# Minibinder edits at the surface of adenosylcobinamide kinase

The target is a bacterial adenosylcobinamide kinase.

Target sequence: MKLIIGGAYNGKLNYVKETLRVVDEDICYIQDTLDLSKSVLYGIHHFIYHNALNGISSLPFFEEHLDDLKTKVIVCDEISSGIVPLKKEERFYREEVGRILQFLSRESNSIIRIFCGIEVVLKDE

Starting binder: SMSIQEKADMFMDYLRENNDTEDPNVKEGLAMIQDVHDGLASDDDVEFFDYAFDIMRAKIAAENQ

Nothing here was measured: every structure and every effect on binding is a computed prediction.

## Helix 2 and the target surface facing it

The first design changes asparagine 25 to valine, in helix 2 of the binder, and predicted affinity stays about level. Asn25 rests against the target's loop residue Tyr9 and hydrogen bonds to its backbone. Valine cannot make that side-chain bond, but it stays against Tyr9 and also reaches the target's Cys116, so the added nonpolar contact may offset the loss. The starting binder remains the parent, meaning the best design so far and the base for the next edit.

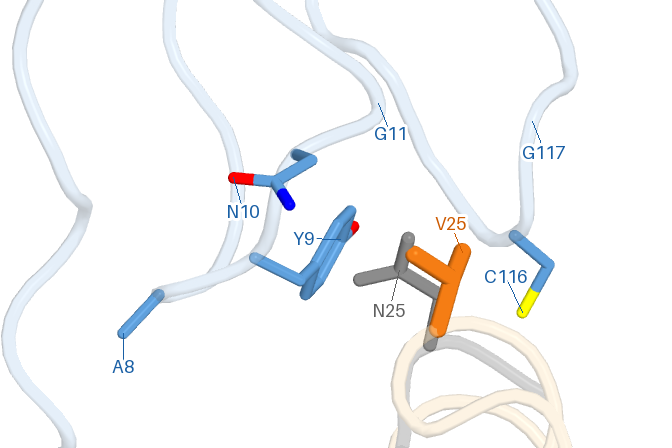
Asparagine 25 to valine, with the old side chain in gray, the new one in orange, and target residues including Tyr9 and Cys116 in blue. In every panel, a dashed line is a polar contact in that particular model; the discussion ignores those that don't recur across predictions.

Computed binding goes down with glycine 29 to glutamate, a turn further along helix 2. Gly29 only grazes the target's Phe115 and Cys116, and with glutamate there the binder has no reliable placement. A long, charged side chain probably fits poorly so close to these nonpolar residues. Glycine stays.

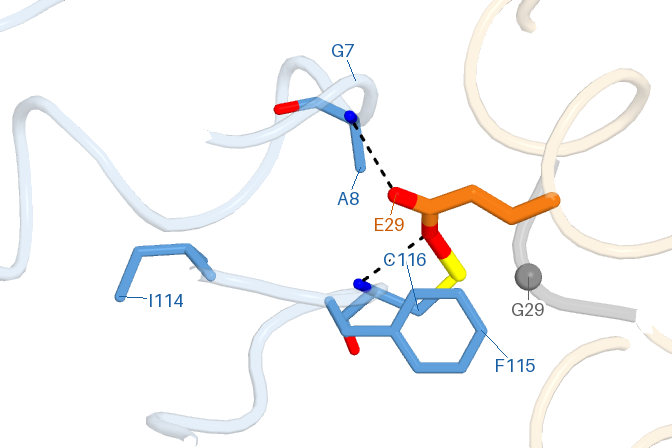
Glycine 29 to glutamate, shown with target residues Gly7, Ala8, Phe115 and Cys116.

Next comes isoleucine 33 to methionine, also in helix 2, and predicted affinity falls. Ile33 lies against the ring of the target's Phe115, while the methionine design is too uncertain for its contacts to be read. Both side chains are hydrophobic, which suggests that the stiffer, branched shape of isoleucine matters here. The edit is dropped.

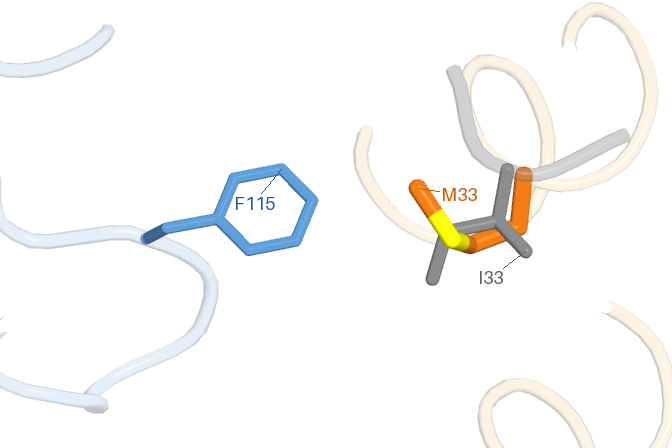
Isoleucine 33 to methionine beside the target's Phe115, with the variant laid onto the parent's pose.

With asparagine 25 to aspartate, predicted affinity rises sharply. Asp25 keeps the contact with the target's Tyr9 and the hydrogen bond to its backbone, and it adds contact with Gly7 and a hydrogen bond to the backbone of Ala8. Aspartate is almost the same size as asparagine, but it is negatively charged and both of its terminal atoms accept hydrogen bonds. That likely suits a loop offering consecutive backbone NH groups. This design becomes the parent.

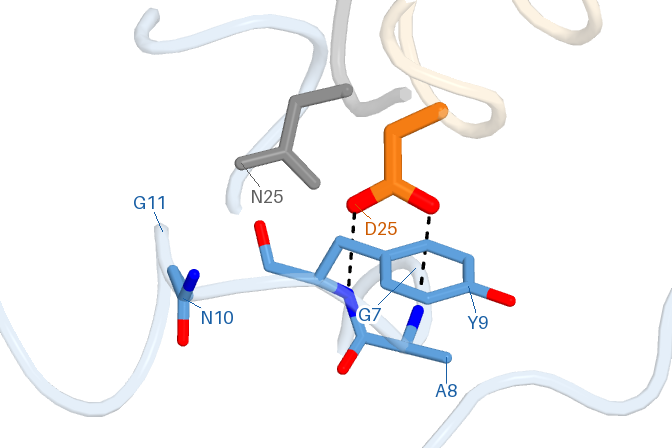
Asparagine 25 to aspartate at the target loop running from Gly7 to Gly11.

## The strand patch and the loops beside it

On helix 3, phenylalanine 48 to tyrosine sends computed binding far down. Phe48 covers a patch on the target's strands formed by Arg113, Phe115, Val120 and Leu122. Tyrosine adds only a hydroxyl, yet the prediction no longer settles on a bound arrangement. The patch may have no room for that group, or no partner to replace the water it would shed on burial. Phe48 is kept.

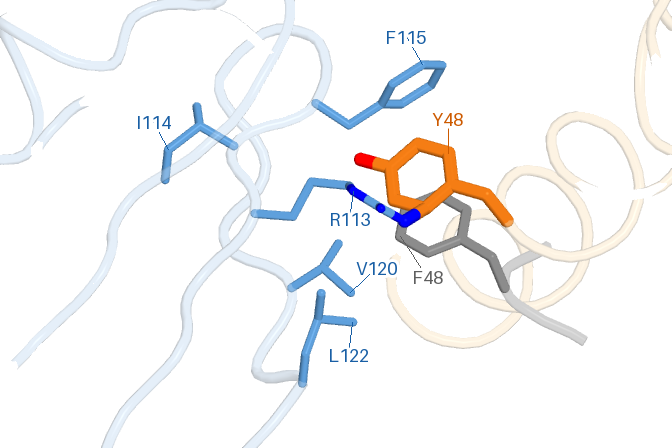
Phenylalanine 48 to tyrosine among the target's Arg113, Phe115, Val120 and Leu122.

The neighboring edit, glutamate 47 to alanine, leaves computed binding essentially unchanged. Neither side chain makes lasting contact with the target, which fits a position that contributes little to the interface. Elsewhere, the binder's Asp25 picks up the target's Asn10 and its Phe48 loses the target's Leu122, with no clear net effect. The parent keeps Glu47.

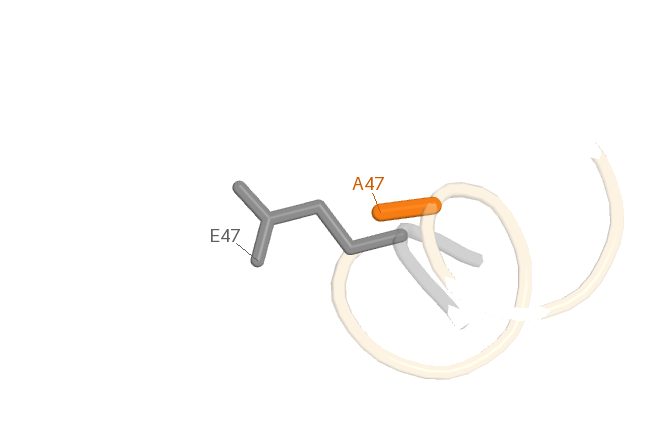
Glutamate 47 to alanine, with no target residue near enough to be drawn.

Back on helix 2, changing aspartate 25 to histidine makes predicted affinity fall. His25 touches the target's Gly7 and Ala8 and still bonds to the Ala8 backbone, but it loses both the contact and the hydrogen bond with Tyr9. A bulkier, mostly neutral ring seems unable to engage the loop as fully as the carboxylate does, and aspartate is retained.

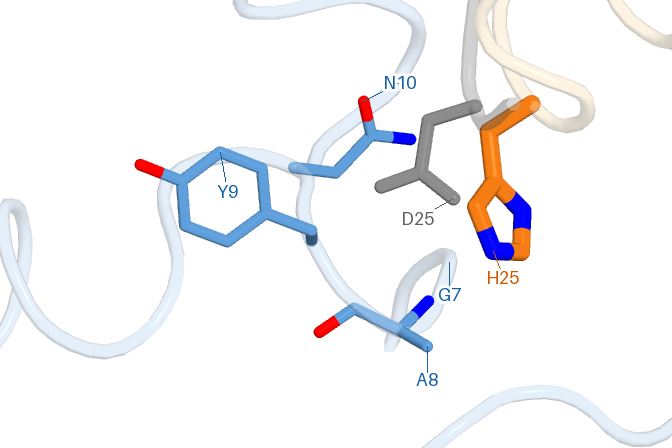
Aspartate 25 to histidine, next to the target's Gly7, Ala8, Tyr9 and Asn10.

Leucine 15 to phenylalanine, in helix 1, brings a steep fall in predicted affinity. Either residue touches the target's Cys116, but with phenylalanine the whole binder shifts. Its Ile33 moves from the target's Phe115 to Cys116, and its Phe49 and Ala52 come against Phe115. Meanwhile Asp25 loses the target's Gly7 and its bond to the Tyr9 backbone. The larger ring appears to push the binder out of register, at a cost the new contacts do not repay. Leu15 stays.

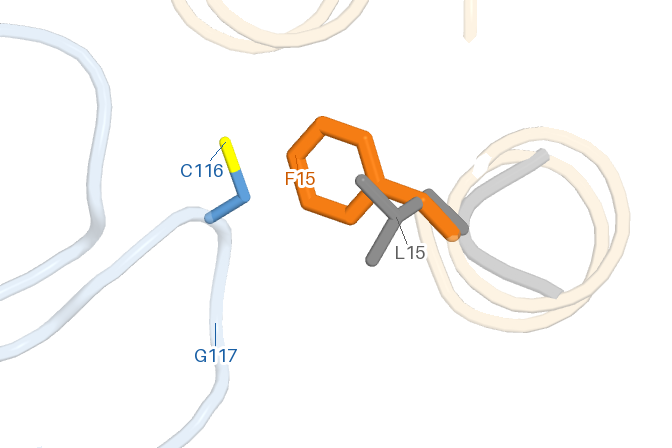
Leucine 15 to phenylalanine near the target's Cys116 and Gly117, with the parent laid onto the new pose.

When the edit is phenylalanine 48 to aspartate, computed binding goes down a long way. The ring that spanned the target's strand patch is gone, and no trustworthy complex is predicted. The target's Arg113 might look like a salt-bridge partner, but Phe115, Val120 and Leu122 make the patch largely hydrophobic and probably a poor home for a short, charged group. The parent is unchanged.

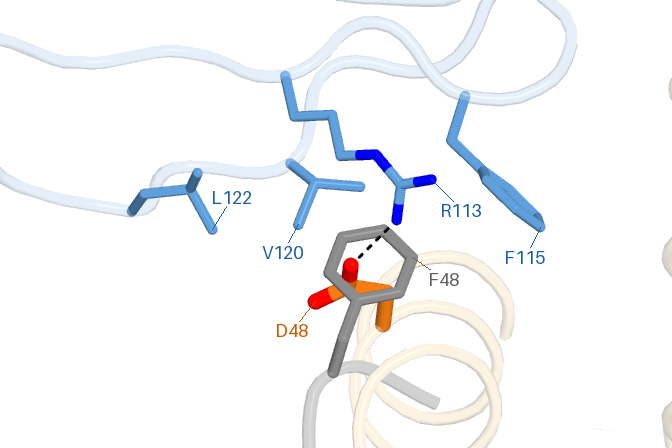
Phenylalanine 48 to aspartate, with target residues Arg113, Phe115, Val120 and Leu122.

Predicted affinity falls in the design that takes aspartate 25 to serine. Ser25 still touches the target's Tyr9, but the Gly7 contact and the backbone hydrogen bonds to Ala8 and Tyr9 disappear. Being polar is apparently not enough, since serine is shorter and carries no charge. Asp25 carries on.

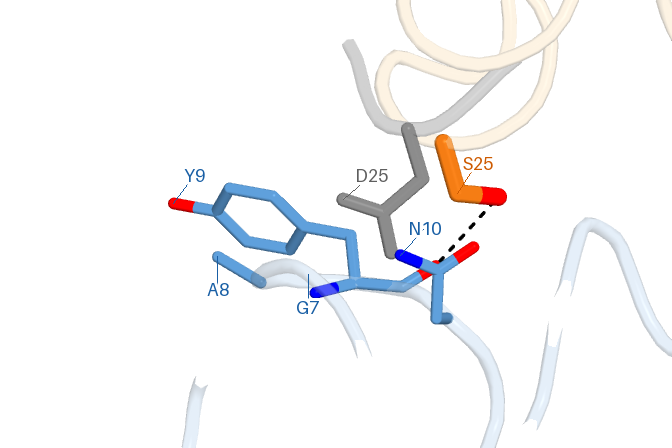
Aspartate 25 to serine alongside the target loop from Gly7 to Asn10.

## The aromatic side chains and position 25

In helix 1, tyrosine 14 to asparagine makes predicted affinity fall heavily. The parent's Tyr14 leans on the target's strand residue Ile118, whereas the asparagine design cannot be placed with confidence. A small amide presumably cannot replace the broad face that the ring offers this hydrophobic side chain, and the edit is set aside.

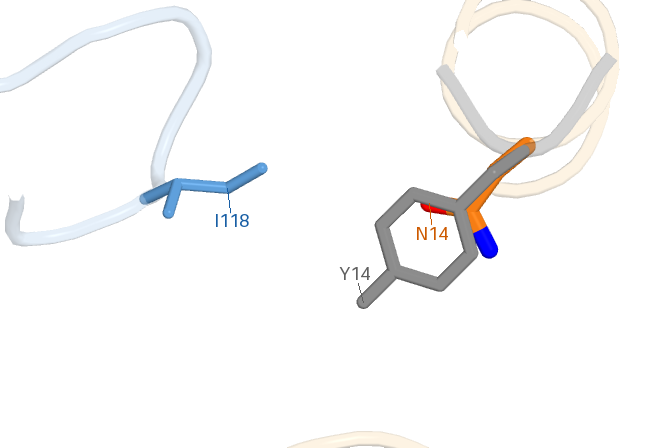
Tyrosine 14 to asparagine by the target's Ile118, with the variant laid onto the parent's pose.

In helix 3, tyrosine 51 to leucine makes computed binding go up. Tyr51 touches the target's Val120 and Val121 and hydrogen bonds to the Val121 backbone. Leu51 keeps only the Val120 contact, while the binder's Ile55 now reaches the target's Ile118. One reading is that the smaller side chain lets helix 3 settle better against the strand, and that this is worth more than the lost hydrogen bond. The new parent carries Asp25 and Leu51.

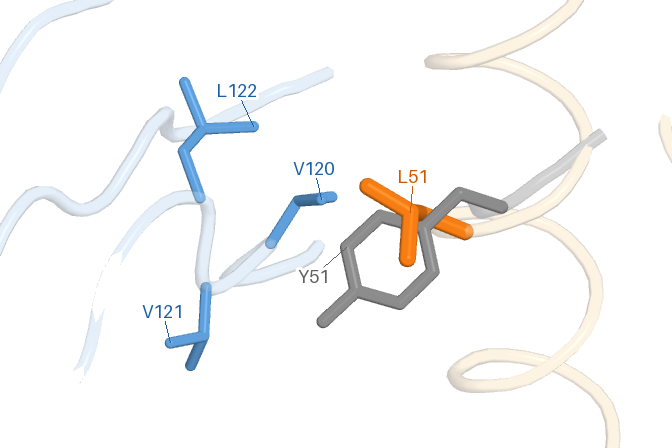
Tyrosine 51 to leucine, facing the target's Val120, Val121 and Leu122.

Computed binding goes down on changing aspartate 25 to alanine. The methyl group only brushes the target's Asn10 and Cys116, and the hold on Gly7, Ala8 and Tyr9 is lost. Together with histidine and serine, this points to the carboxylate's bonds with the loop backbone as the likely advantage of aspartate, which stays in place.

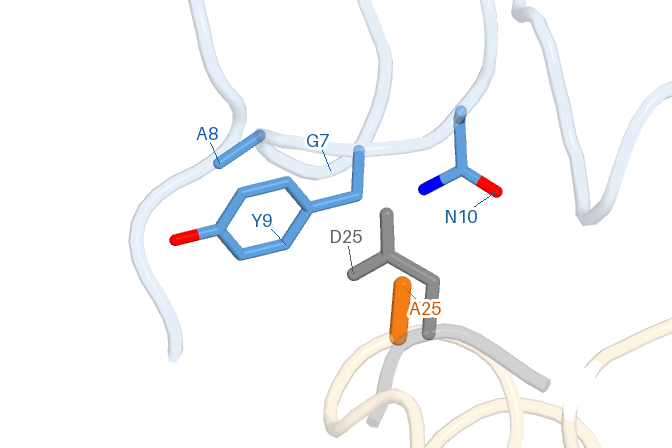
Aspartate 25 to alanine, shown with the target's Gly7, Ala8, Tyr9 and Asn10.

Phenylalanine 11 to histidine, in helix 1, produces a large fall in predicted affinity. Phe11 bridges the target's Phe115 and Ile118, and with histidine the binder's position becomes uncertain. Histidine keeps a flat ring but is smaller and much more polar, so this site seems to need hydrophobic surface as well as ring shape. The parent keeps Phe11.

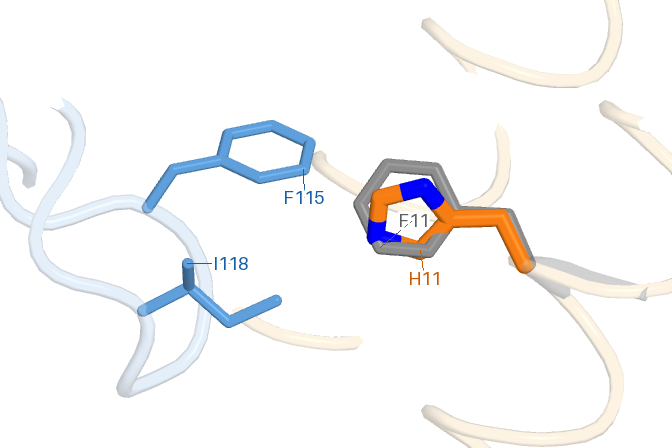
Phenylalanine 11 to histidine near the target's Phe115 and Ile118, with the variant laid onto the parent's pose.

## Along helices 2 and 3

With glycine 29 to tryptophan, computed binding goes down steeply. Where glycine hardly met the target, Trp29 lies against its Asn10, Cys116 and Gly117 and bonds to the Tyr9 backbone. The binder also moves, bringing its Ile33 to the target's Cys116 and its Phe49 and Ala52 to Phe115. In exchange, the binder's Phe11, Leu15 and Asp25 lose the target's Phe115, Cys116 and Gly7, respectively. Taken with the glutamate result, this suggests that helix 2 passes too close to the target for a large side chain here. Gly29 remains.

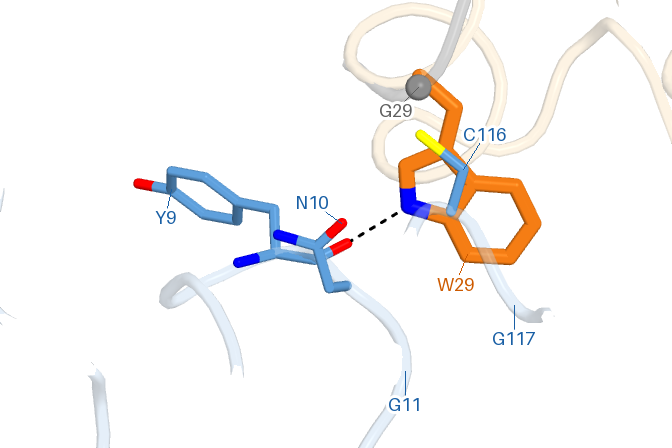
Glycine 29 to tryptophan among the target's Tyr9, Asn10, Cys116 and Gly117, with the parent laid onto the new pose.

The design with phenylalanine 48 to valine sees predicted affinity fall sharply. It gives no dependable pose to compare with the parent's, in which Phe48 spans the target's strand patch. Valine is hydrophobic but probably too short to cover that surface. Since tyrosine and aspartate also fare badly, both size and nonpolar character appear to count, and Phe48 is retained.

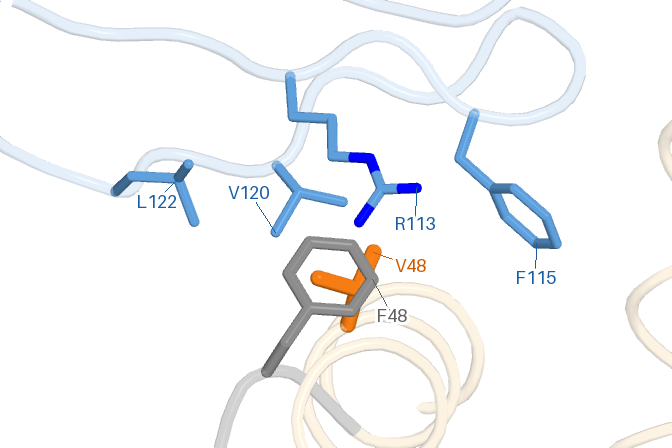
Phenylalanine 48 to valine, opposite the target's Arg113, Phe115, Val120 and Leu122.

At the start of helix 2, proline 24 to valine takes computed binding far down. Pro24 has no persistent target contact in this parent, and the valine design has no well-defined placement, so the contacts do not explain the result. Proline often suits a helix's first turn and may help position the neighboring Asp25, though that is conjecture. The edit is not kept.

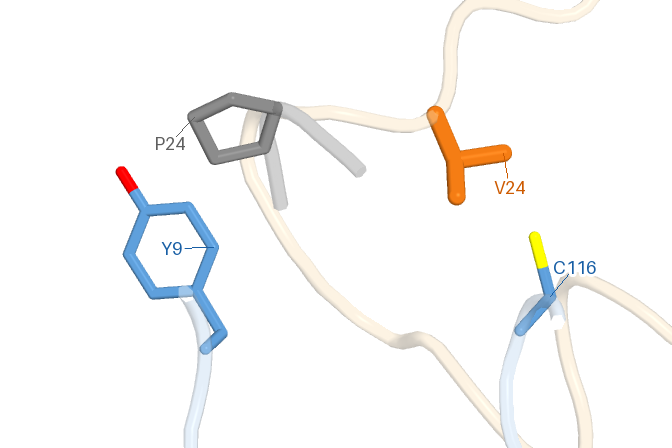
Proline 24 to valine near the target's Tyr9 and Cys116, with the variant laid onto the parent's pose.

Changing isoleucine 55 to alanine, in helix 3, makes predicted affinity rise. Ile55 touches the target's Ile118 and Val120, and Ala55 keeps only Val120. However, the binder's Ala52 now meets Val120 and its Met56 meets Ile118. As at position 51, removing bulk may let the helix lie closer to the strand and bring other residues into contact. This edit is carried forward.

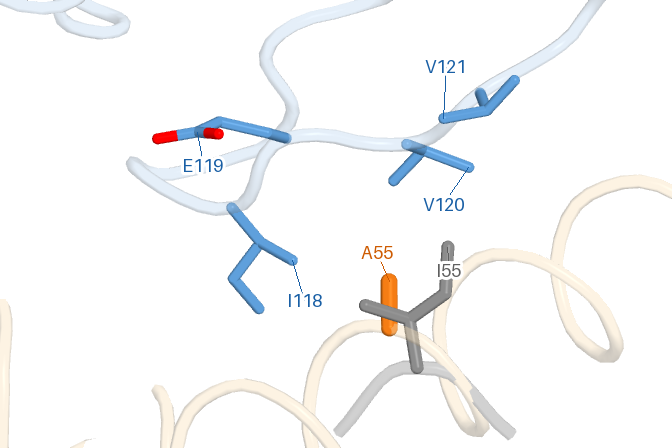
Isoleucine 55 to alanine along the target strand from Ile118 to Val121.

## The whole interface

The best design of the series combines asparagine 25 to aspartate, tyrosine 51 to leucine and isoleucine 55 to alanine. Its predicted affinity is far above that of the starting binder, and its interface is modelled with confidence.

Final sequence: SMSIQEKADMFMDYLRENNDTEDPDVKEGLAMIQDVHDGLASDDDVEFFDLAFDAMRAKIAAENQ

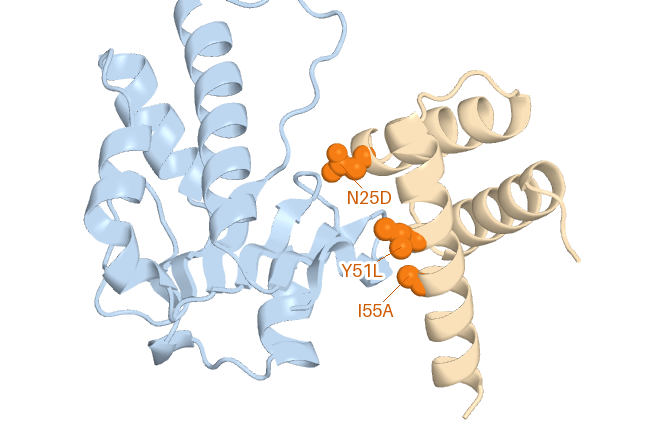
The whole final complex, with the target in pale blue, the binder in pale orange, and the edited side chains Asp25, Leu51 and Ala55 as orange spheres.

The predictions favor a binder that pairs a polar anchor with a closely fitted hydrophobic face. The anchor is aspartate at position 25, which lies along the target's Gly7 to Asn10 loop and bonds to the backbone of Ala8 and Tyr9. None of the other residues tried there matches it. Just before it, proline is preferred to valine at position 24, and in the final design both Asp23 and Pro24 touch the target's Tyr9.

On the hydrophobic face, the predictions favor phenylalanine at position 48, over the target's Arg113, Phe115, Val120 and Leu122. The binder's Phe11, Met32 and Ile33 also gather around the target's Phe115, its Phe11, Tyr14 and Met56 cover Ile118, and its Leu15 meets Cys116. Where helix 3 passes the target's Val120, less bulk is preferred, with leucine at 51 and alanine at 55.

The predictions argue against large side chains at position 29, a bulkier ring at 15, flexible methionine at 33, and smaller or more polar replacements at 11, 14 and 48. They also favor judging an edit by the whole interface, because a side chain can gain contacts while displacing the binder, or give some up while computed binding rises.